The target is an Arc family DNA-binding protein from Pseudomonas, possibly just one domain of it. Its binding site is a helical surface where nonpolar side chains lie among charged ones. The binder is an 88-residue minibinder.

Target sequence: MNDRHAISPYPVRMPHELREQLEESARKGSRSLHAEIISRLTDSFTPRTLDDFTLAKAAELDRDIARLSIEGSRYSKAMESLLKRARAAADAVEEEKINREMFELAEAFGKLEREKFQKMMQREMLDN

Starting binder: MDLTEQEVINAVYHYFFPDIFTYDKFKKIAKSPDGPKLLKKLERLLKRAEKMLEDNKKNPKLSRPVQHFLRFAIKMLKFFIYMVKRSQ

The predicted pose of the binder on its target:
């Protein structure tokens, strides 16, 4: 009675049309009905070719957003540091030099945040 | 007159991140008779951006990317307001 390799069956009520489709597909592929069902269920947990492309795009966007977020944090910290130095500047010449540096960082930060915003919008669209 | 979400985003891009806007040009404008007009415009944009985020807390309608960009814009507007005041 007990087969050392047997897995207990789980009964599943199946619409007649679906069963006929699975039987036809199994016959065309020279597979048992059991093998056909297991293969299709297994594939349903594995991305299809189009789904693989979508997953790769999502992963690419997530990596880019993470990189841009790290860079953005560095710009934000650098600007905070420069602001502290500007407030403590000994004279107007030093303050002017620091303010120019801060403006240049702000411009670069703005370009980075524009790119990040565009990628976040693209990523949002993939989720629906 | 209230600004739309897109007008706020565009204004931030126009004032802080245009390819032709330099520190020397910014400083000249800030020191000129147009400096007070620039300051008022920056303060109006800041107030609108803050209101958009506050309104979103009560009735969430903004996407996560838009919320993130508004938080960034507020930070940059505060920075440029500081710089205009220091350039007078």
């Amino acid at each position: 009675m007990n087969d050392r390799h047997a897995i207990s069956p789980y009964p599943v009520r199946m619409p007649h049309e679906l069963r006929e489709q699975l039987e036809e597909s199994a016959r065309k592929g020279s597979r048992s009905l059991h093998a056909e069902i297991i293969s299709r269920l297994t594939d349903s947990f594995t991305p299809r070719t189009l789904d693989d492309f979508t997953l790769a795009k999502a992963a690419e966007l997530d990596r880019d957003i993470a990189r841009l977020s790290i860079e953005g944090s560095r710009y934000s910290k650098a600007m905070e540091s420069l602001l502290k130095r500007a407030r403590a500047a000994a004279d107007a010449v030093e303050e002017e030099k620091i303010n120019r540096e801060m403006f240049e960082l702000a411009e670069a930060f703005g370009k980075l945040e524009r790119e990040k915003f565009q990628k976040m919008m693209q990523r949002e669209m993939l989720d629906n | 007159m209230d600004l739309t979400e897109q007008e706020v985003i565009n204004a931030v891009y126009h004032y802080f991140f245009p390819d032709i806007f330099t520190y020397d040009k910014f400083k000249k404008i800030a020191k000129s008779p147009d400096g007070p007009k620039l300051l008022k415009k920056l303060e109006r944009l800041l107030k609108r951006a803050e209101k958009m985020l506050e309104d979103n807390k009560k009735n969430p309608k903004l996407s996560r990317p838009v919320q993130h960009f508004l938080r960034f814009a507020i930070k940059m507007l505060k920075f440029f307001i500081y710089m205009v005041k220091r350039s007078q």

All structures and binding effects here are computed, not measured in a laboratory. Swaps always refer to the binder, and each design is built on and compared with the reference, the best design so far.

## Design 1

Binder F26 in helix 2 touches target F103. In helix 4, F69 touches target F117, and F80 touches F103 and A106. Do F26T, F69Y and F80E strengthen predicted binding?

Result: No, predicted binding gets weaker. T26 and Y69 keep their partners, but E80 only grazes F103, and binder Y23 loses its hydrogen bond to target E96. Placing a charge against a nonpolar patch is a likely cost.

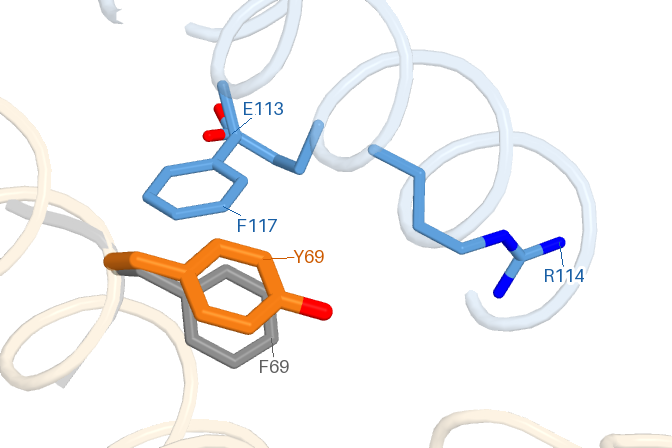
F69Y near target E113, R114 and F117, with the old side chain gray, the new one orange and target residues blue. The close-ups each come from a single predicted structure, whose polar contacts are dashed; the text counts only contacts that most of the models share.

## Design 2

Binder K27 in helix 2 forms a salt bridge with target E96. H68 in helix 4 hydrogen-bonds to target E113 and K116 and touches M120. How do K27Y and H68K alter the interaction?

Result: The modelled interaction is greatly diminished. Y27 hardly reaches E96, K68 keeps only M120, and binder Y23 loses its hydrogen bond. Removing polar pairings at both ends of the site probably explains the drop.

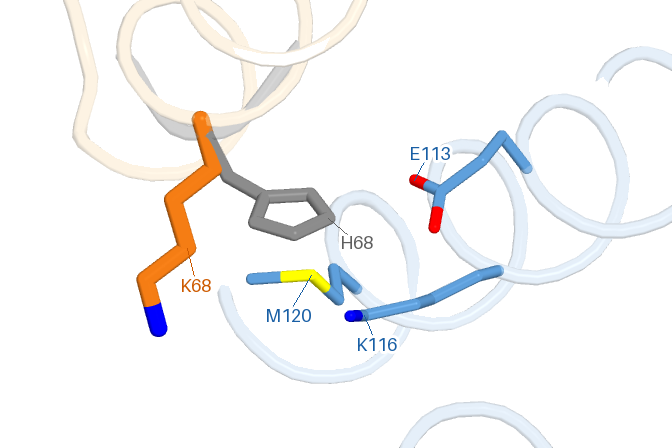
H68K near target E113, K116 and M120.

## Design 3

Binder loop residue F17 touches target E107 and G110. In helix 4, P65 meets target F117, M120, M121 and E124, while F79 meets M79, M102, F103 and A106. Are F17L, P65I and F79L bad news for binding?

Result: Yes, the prediction is bad news. L17 shifts to target R114, I65 keeps proline's partners, and L79 retains only M102. Binder P18 gains target E107 and K111, but binder M76 loses target M79. Leucine may fit poorly at 79, though no swap is tested alone.

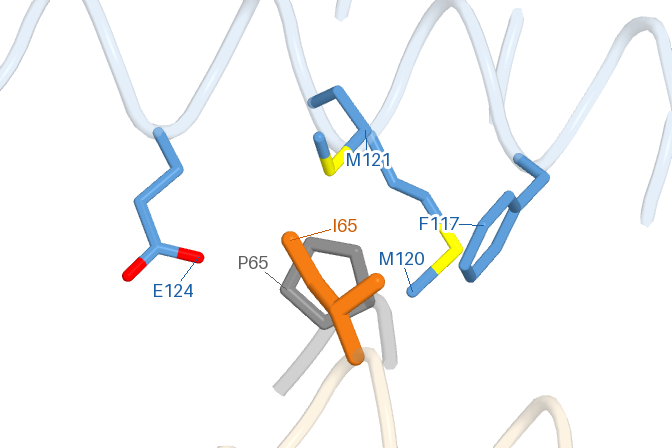
P65I near target F117, M120, M121 and E124.

## Design 4

Binder F17 touches target E107 and G110, F79 sits in the patch around target M102, and M83 in helix 4 touches target N99 and F103. With F17A, F79H and M83A, is binding tighter or looser?

Result: Far looser than the reference, by prediction. A17 has no lasting contact, and A83 only brushes F103. H79 reaches target M79, L83 and M102, nonpolar neighbours that may suit its polar ring poorly.

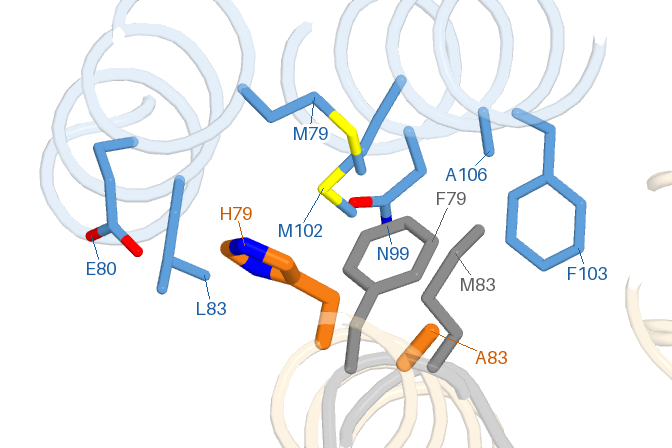
F79H and M83A near target M79, L83, N99, M102 and F103.

## Design 5

Binder Y23 in helix 2 hydrogen-bonds to target E96 and lies against N99, R100 and F103. F17 meets target E107 and G110, and F79 the M102 patch. Do F17E, Y23N and F79L strengthen predicted binding?

Result: No, predicted binding gets much weaker. N23 keeps only R100 and F103, E17 skims target R114, and L79 holds M79 and M102. Binder F16 and P18 pick up R114 without rescuing the design. Asparagine is probably too short to replace tyrosine.

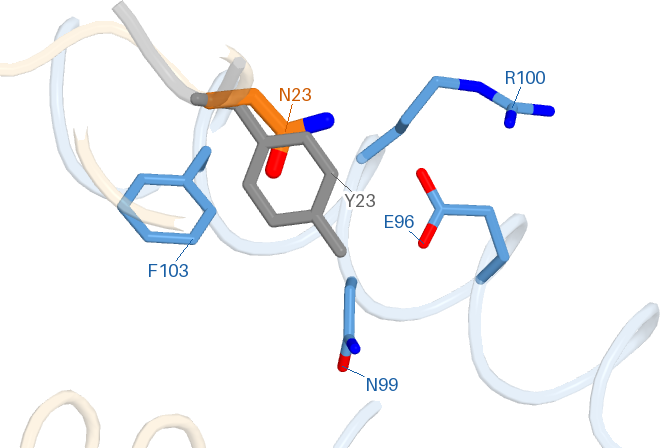
Y23N near target E96, N99, R100 and F103.

## Design 6

Binder Y23 spans target E96, N99, R100 and F103, while K75 in helix 4 only grazes target S76. How do Y23E and K75S alter the interaction?

Result: The computed interaction is greatly diminished. The binder cannot be placed reliably, so its new contacts are unknown. Plausibly, glutamate gives up the ring's packing and repels E96.

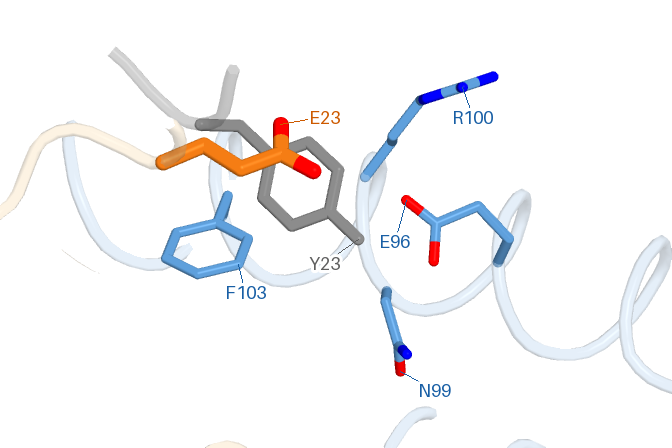
Y23E near target E96, N99, R100 and F103.

## Design 7

In helix 4, binder F72 touches target F109, G110 and E113, and F79 touches target M79, M102, F103 and A106. Are F72V and F79I bad news for binding?

Result: No, the prediction is good news, and this becomes the reference. V72 keeps F109 and E113, and I79 keeps M79 and M102. Binder M76 trades target M79 for G110, while binder Y82 gains A86 and M102. These branched side chains may let the helix settle differently.

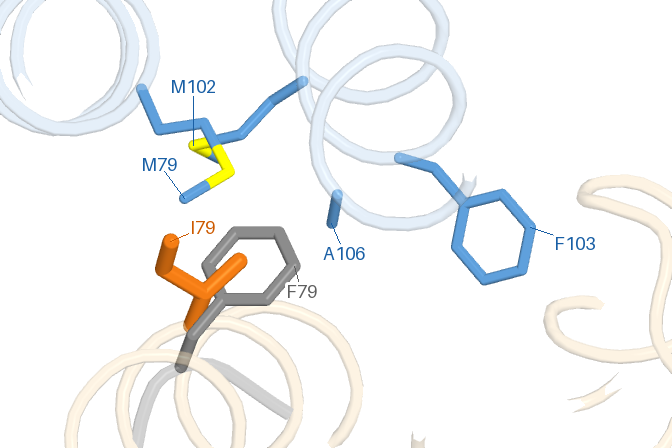
F79I near target M79, M102, F103 and A106.

## Design 8

Binder Y82 in helix 4 touches target L83, A86, R87 and M102, hydrogen-bonding to E95 and the A86 backbone. M83 touches target N99, M102 and F103. With Y82F and M83F, is binding tighter or looser?

Result: Looser, unfortunately, in the model. F83 keeps methionine's partners, but F82 retains only L83 and R87. The missing hydroxyl, and with it the hydrogen bonds, is the likely cause.

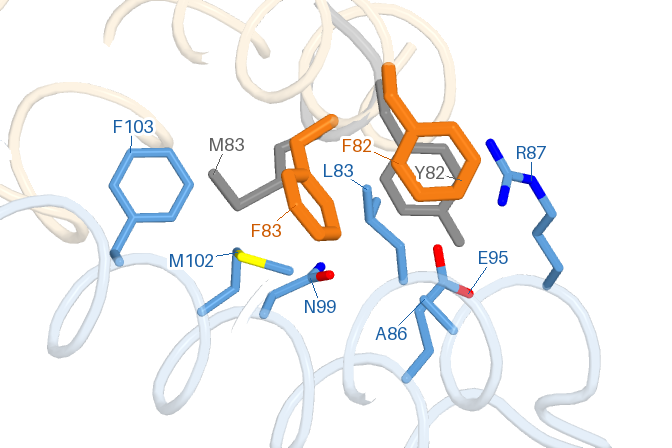
Y82F and M83F near target L83, A86, R87, E95, M102 and F103.

## Design 9

Binder Y13 in helix 1 touches target R114, and F69 touches F117. K75 now hydrogen-bonds to target S76 and forms a salt bridge with E80. Do Y13D, F69Y and K75F strengthen predicted binding?

Result: Yes, predicted binding strengthens, making this the reference. D13 forms a salt bridge with R114, Y69 touches R114 and F117, and binder V66 regains F117. F75 spreads over target S76, M79, E80 and F109. The charge pairing and broader packing may both help.

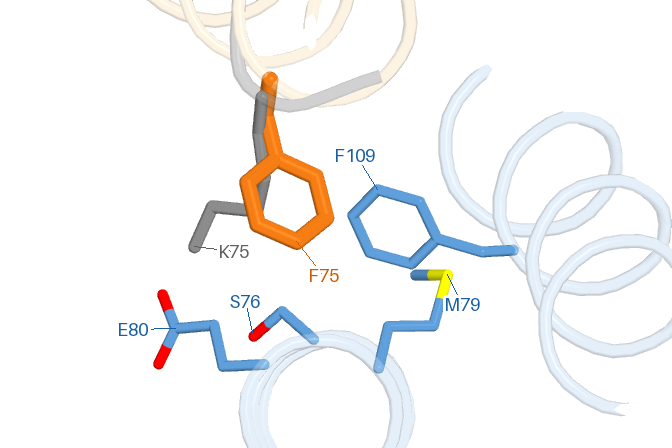
K75F near target S76, M79, E80 and F109.

## Design 10

Binder K27 pairs with target E96, and M76 in helix 4 rests against target A106, F109 and G110. How do K27Y and M76Q alter the interaction?

Result: The predicted interaction is diminished. Y27 touches E96 without a salt bridge. Q76 keeps F109 and hydrogen-bonds to the A106 backbone, while binder H68 and F75 lose some packing. The lost charge pair and a polar amide in a nonpolar patch could each contribute.

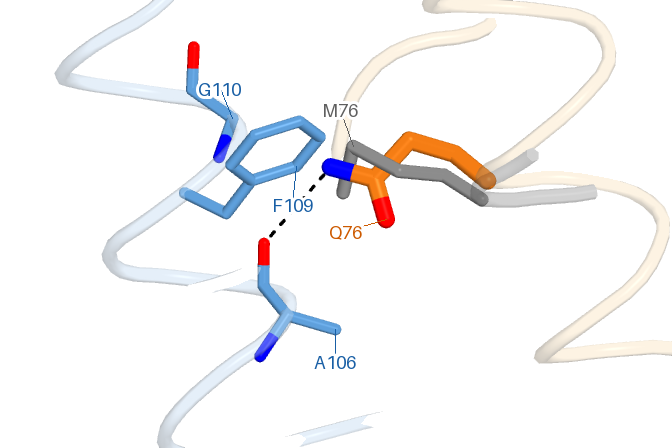
M76Q near target A106, F109 and G110.

## Design 11

Binder loop residue I20 has no lasting target contact. Y69 touches target R114 and F117, and M76 touches A106, F109 and G110. Are I20V, Y69R and M76L bad news for binding?

Result: Neither good nor bad, by prediction, so the reference stays. V20 remains out of contact, and L76 keeps A106 and F109, suggesting that another nonpolar side chain can serve. R69 keeps F117 but nears the like-charged R114, and binder V66 loses F117, with no evident net cost.

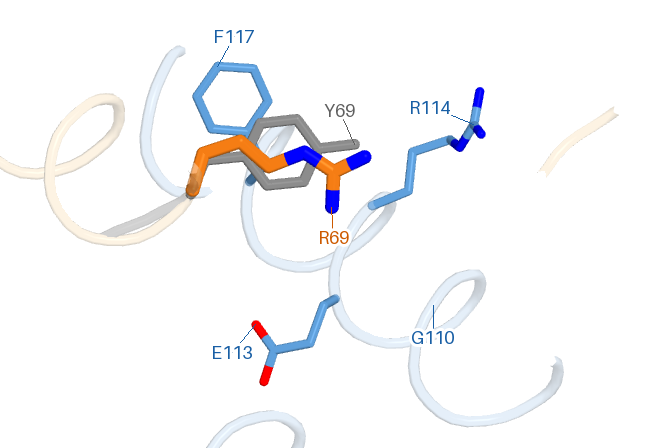
Y69R near target E113, R114 and F117.

## Design 12

Binder Y23 hydrogen-bonds to target E96 and touches N99, R100 and F103. F75 covers target S76, M79, E80 and F109. With Y23L and F75L, is binding tighter or looser?

Result: It is predicted to be looser than the reference. L23 keeps only R100 and F103, L75 loses E80, and binder F80 loses target A106. Position 23 is the likelier cause, since leucine lacks tyrosine's reach and hydroxyl.

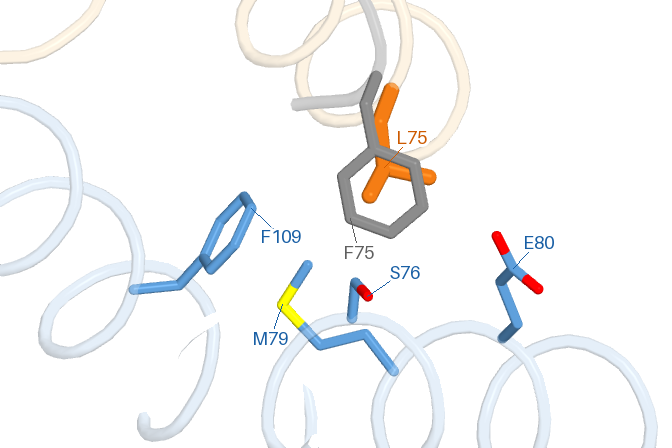
F75L near target S76, M79, E80 and F109.

## Design 13

Binder F16 in helix 1 grazes target G110, loop residue T22 grazes F103 and E107, and V72 touches F109 and E113. Do F16L, T22D and V72F strengthen predicted binding?

Result: Yes, predicted binding strengthens, and this becomes the reference. L16 has no lasting contact, D22 brushes F103, and F72 recovers G110. Binder F21 gains target A106 and E107, while binder M76, F80 and Y82 shed some packing. The loop may sit better. Position 72 has now changed in both directions in improved designs, so its own effect is unclear.

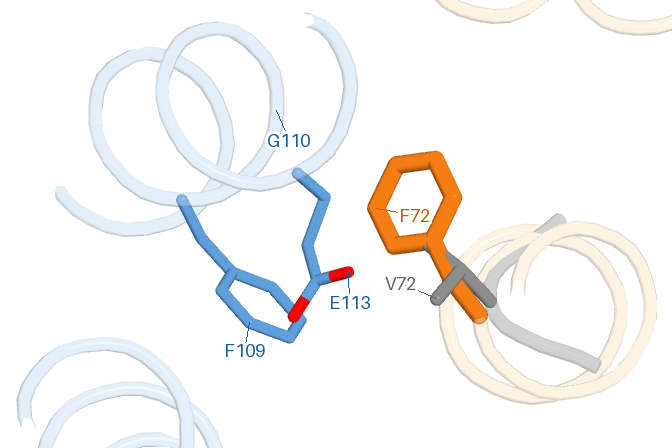
V72F near target F109, G110 and E113.

## Design 14

Binder D24 in helix 2 forms a salt bridge with target R100. A11 in helix 1 and the terminal Q88 have no lasting target contact. How do A11I, D24E and Q88I alter the interaction?

Result: The modelled interaction is diminished. Neither isoleucine engages the target. Binder M76 gains target M79, but binder F21 loses F103. The longer E24 keeps its salt bridge yet approaches target E96, so repulsion may contribute.

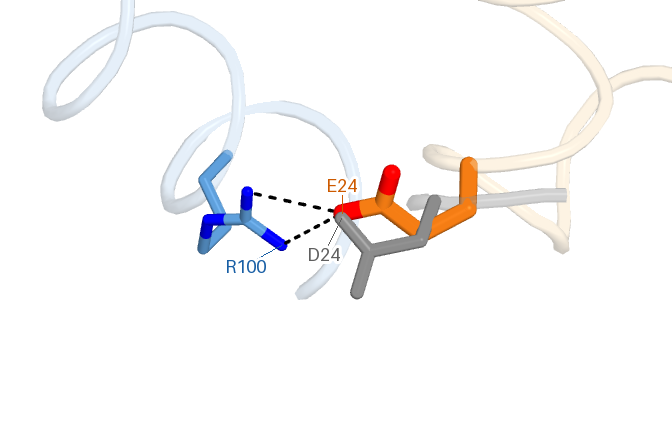
D24E near target R100.

## Design 15

Binder F17 now touches target G110 and R114. R64 in helix 4 grazes target M120, and F75 covers S76, M79, E80 and F109. Are F17Y, R64S and F75L bad news for binding?

Result: Neither good nor bad in the prediction, so the reference stays. Y17 adds a hydrogen bond to the G110 backbone, S64 skims M120 and E124, and L75 loses M79. Binder M76, F80 and Y82 gain contacts, so gains and losses may cancel.

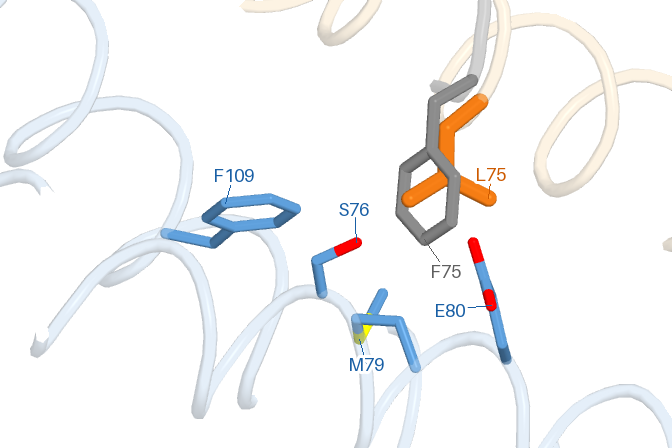
F75L near target S76, M79, E80 and F109.

## Design 16

Binder F17 touches target G110 and R114, loop residue F21 touches F103, A106 and E107, and M83 touches N99, M102 and F103. With F17W, F21Y and M83A, is binding tighter or looser?

Result: Neither; it is predicted to bind about as well, and the reference stays. W17 loses steady contact, Y21 loses F103, A83 keeps only F103, and binder Y23 loses its hydrogen bond. New hydrogen bonds to target R114 from binder Y69 and the L16 backbone may compensate.

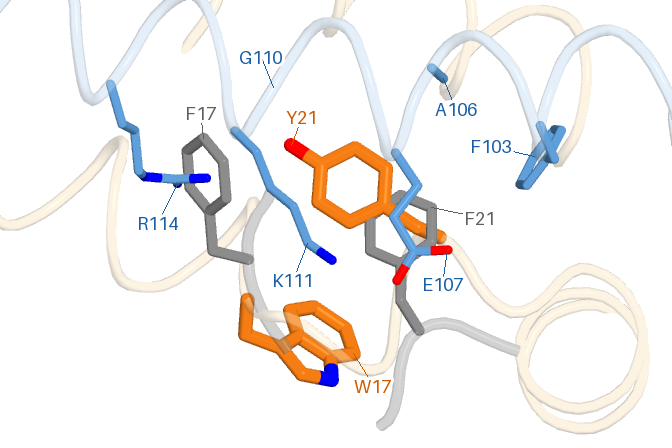
F17W and F21Y near target F103, A106, E107, G110 and R114.

## What the target wants

The best overall is design 13, which carries Y13D, F16L, T22D, F69Y, K75F and F79I. It is predicted to bind far better than the start, and its modelled interface is confident.

Final binder: MDLTEQEVINAVDHYLFPDIFDYDKFKKIAKSPDGPKLLKKLERLLKRAEKMLEDNKKNPKLSRPVQHYLRFAIFMLKIFIYMVKRSQ

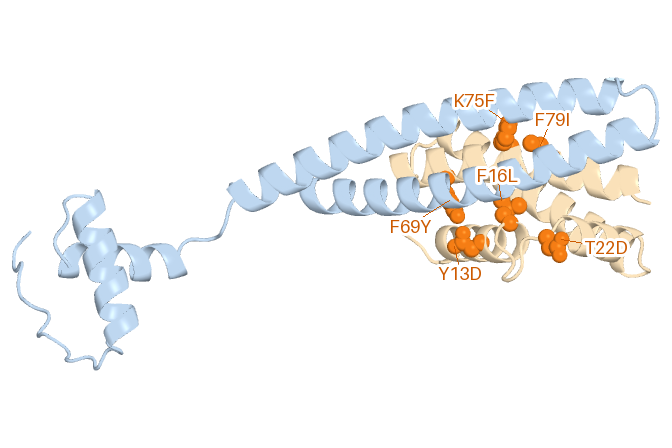
The final complex, with the target pale blue, the binder pale orange and side chains that differ from the start as orange spheres.

The predictions favor a nonpolar face on binder helix 4. F72, F75, M76, I79, F80 and M83 cover target M79, M102, F103, A106 and F109, while P65 and Y69 meet target F117. Binder F21 and F26 add rings against F103. Isoleucine is favored at 79, and leucine appears tolerable at 75 and 76.

Around this core, the predictions favor tyrosines at binder 23 and 82, which combine packing with hydrogen bonds to target E96 and E95, and histidine at 68 for target E113 and K116. Charges should be complementary: binder D13 with target R114, D24 with R100, K27 with E96 and R86 with E95.

The predictions argue against replacing binder Y23 or K27, removing the Y82 hydroxyl, lengthening D24, or putting polar side chains at 76, 79 or 80. Because swaps always come in groups, each of these preferences remains an inference.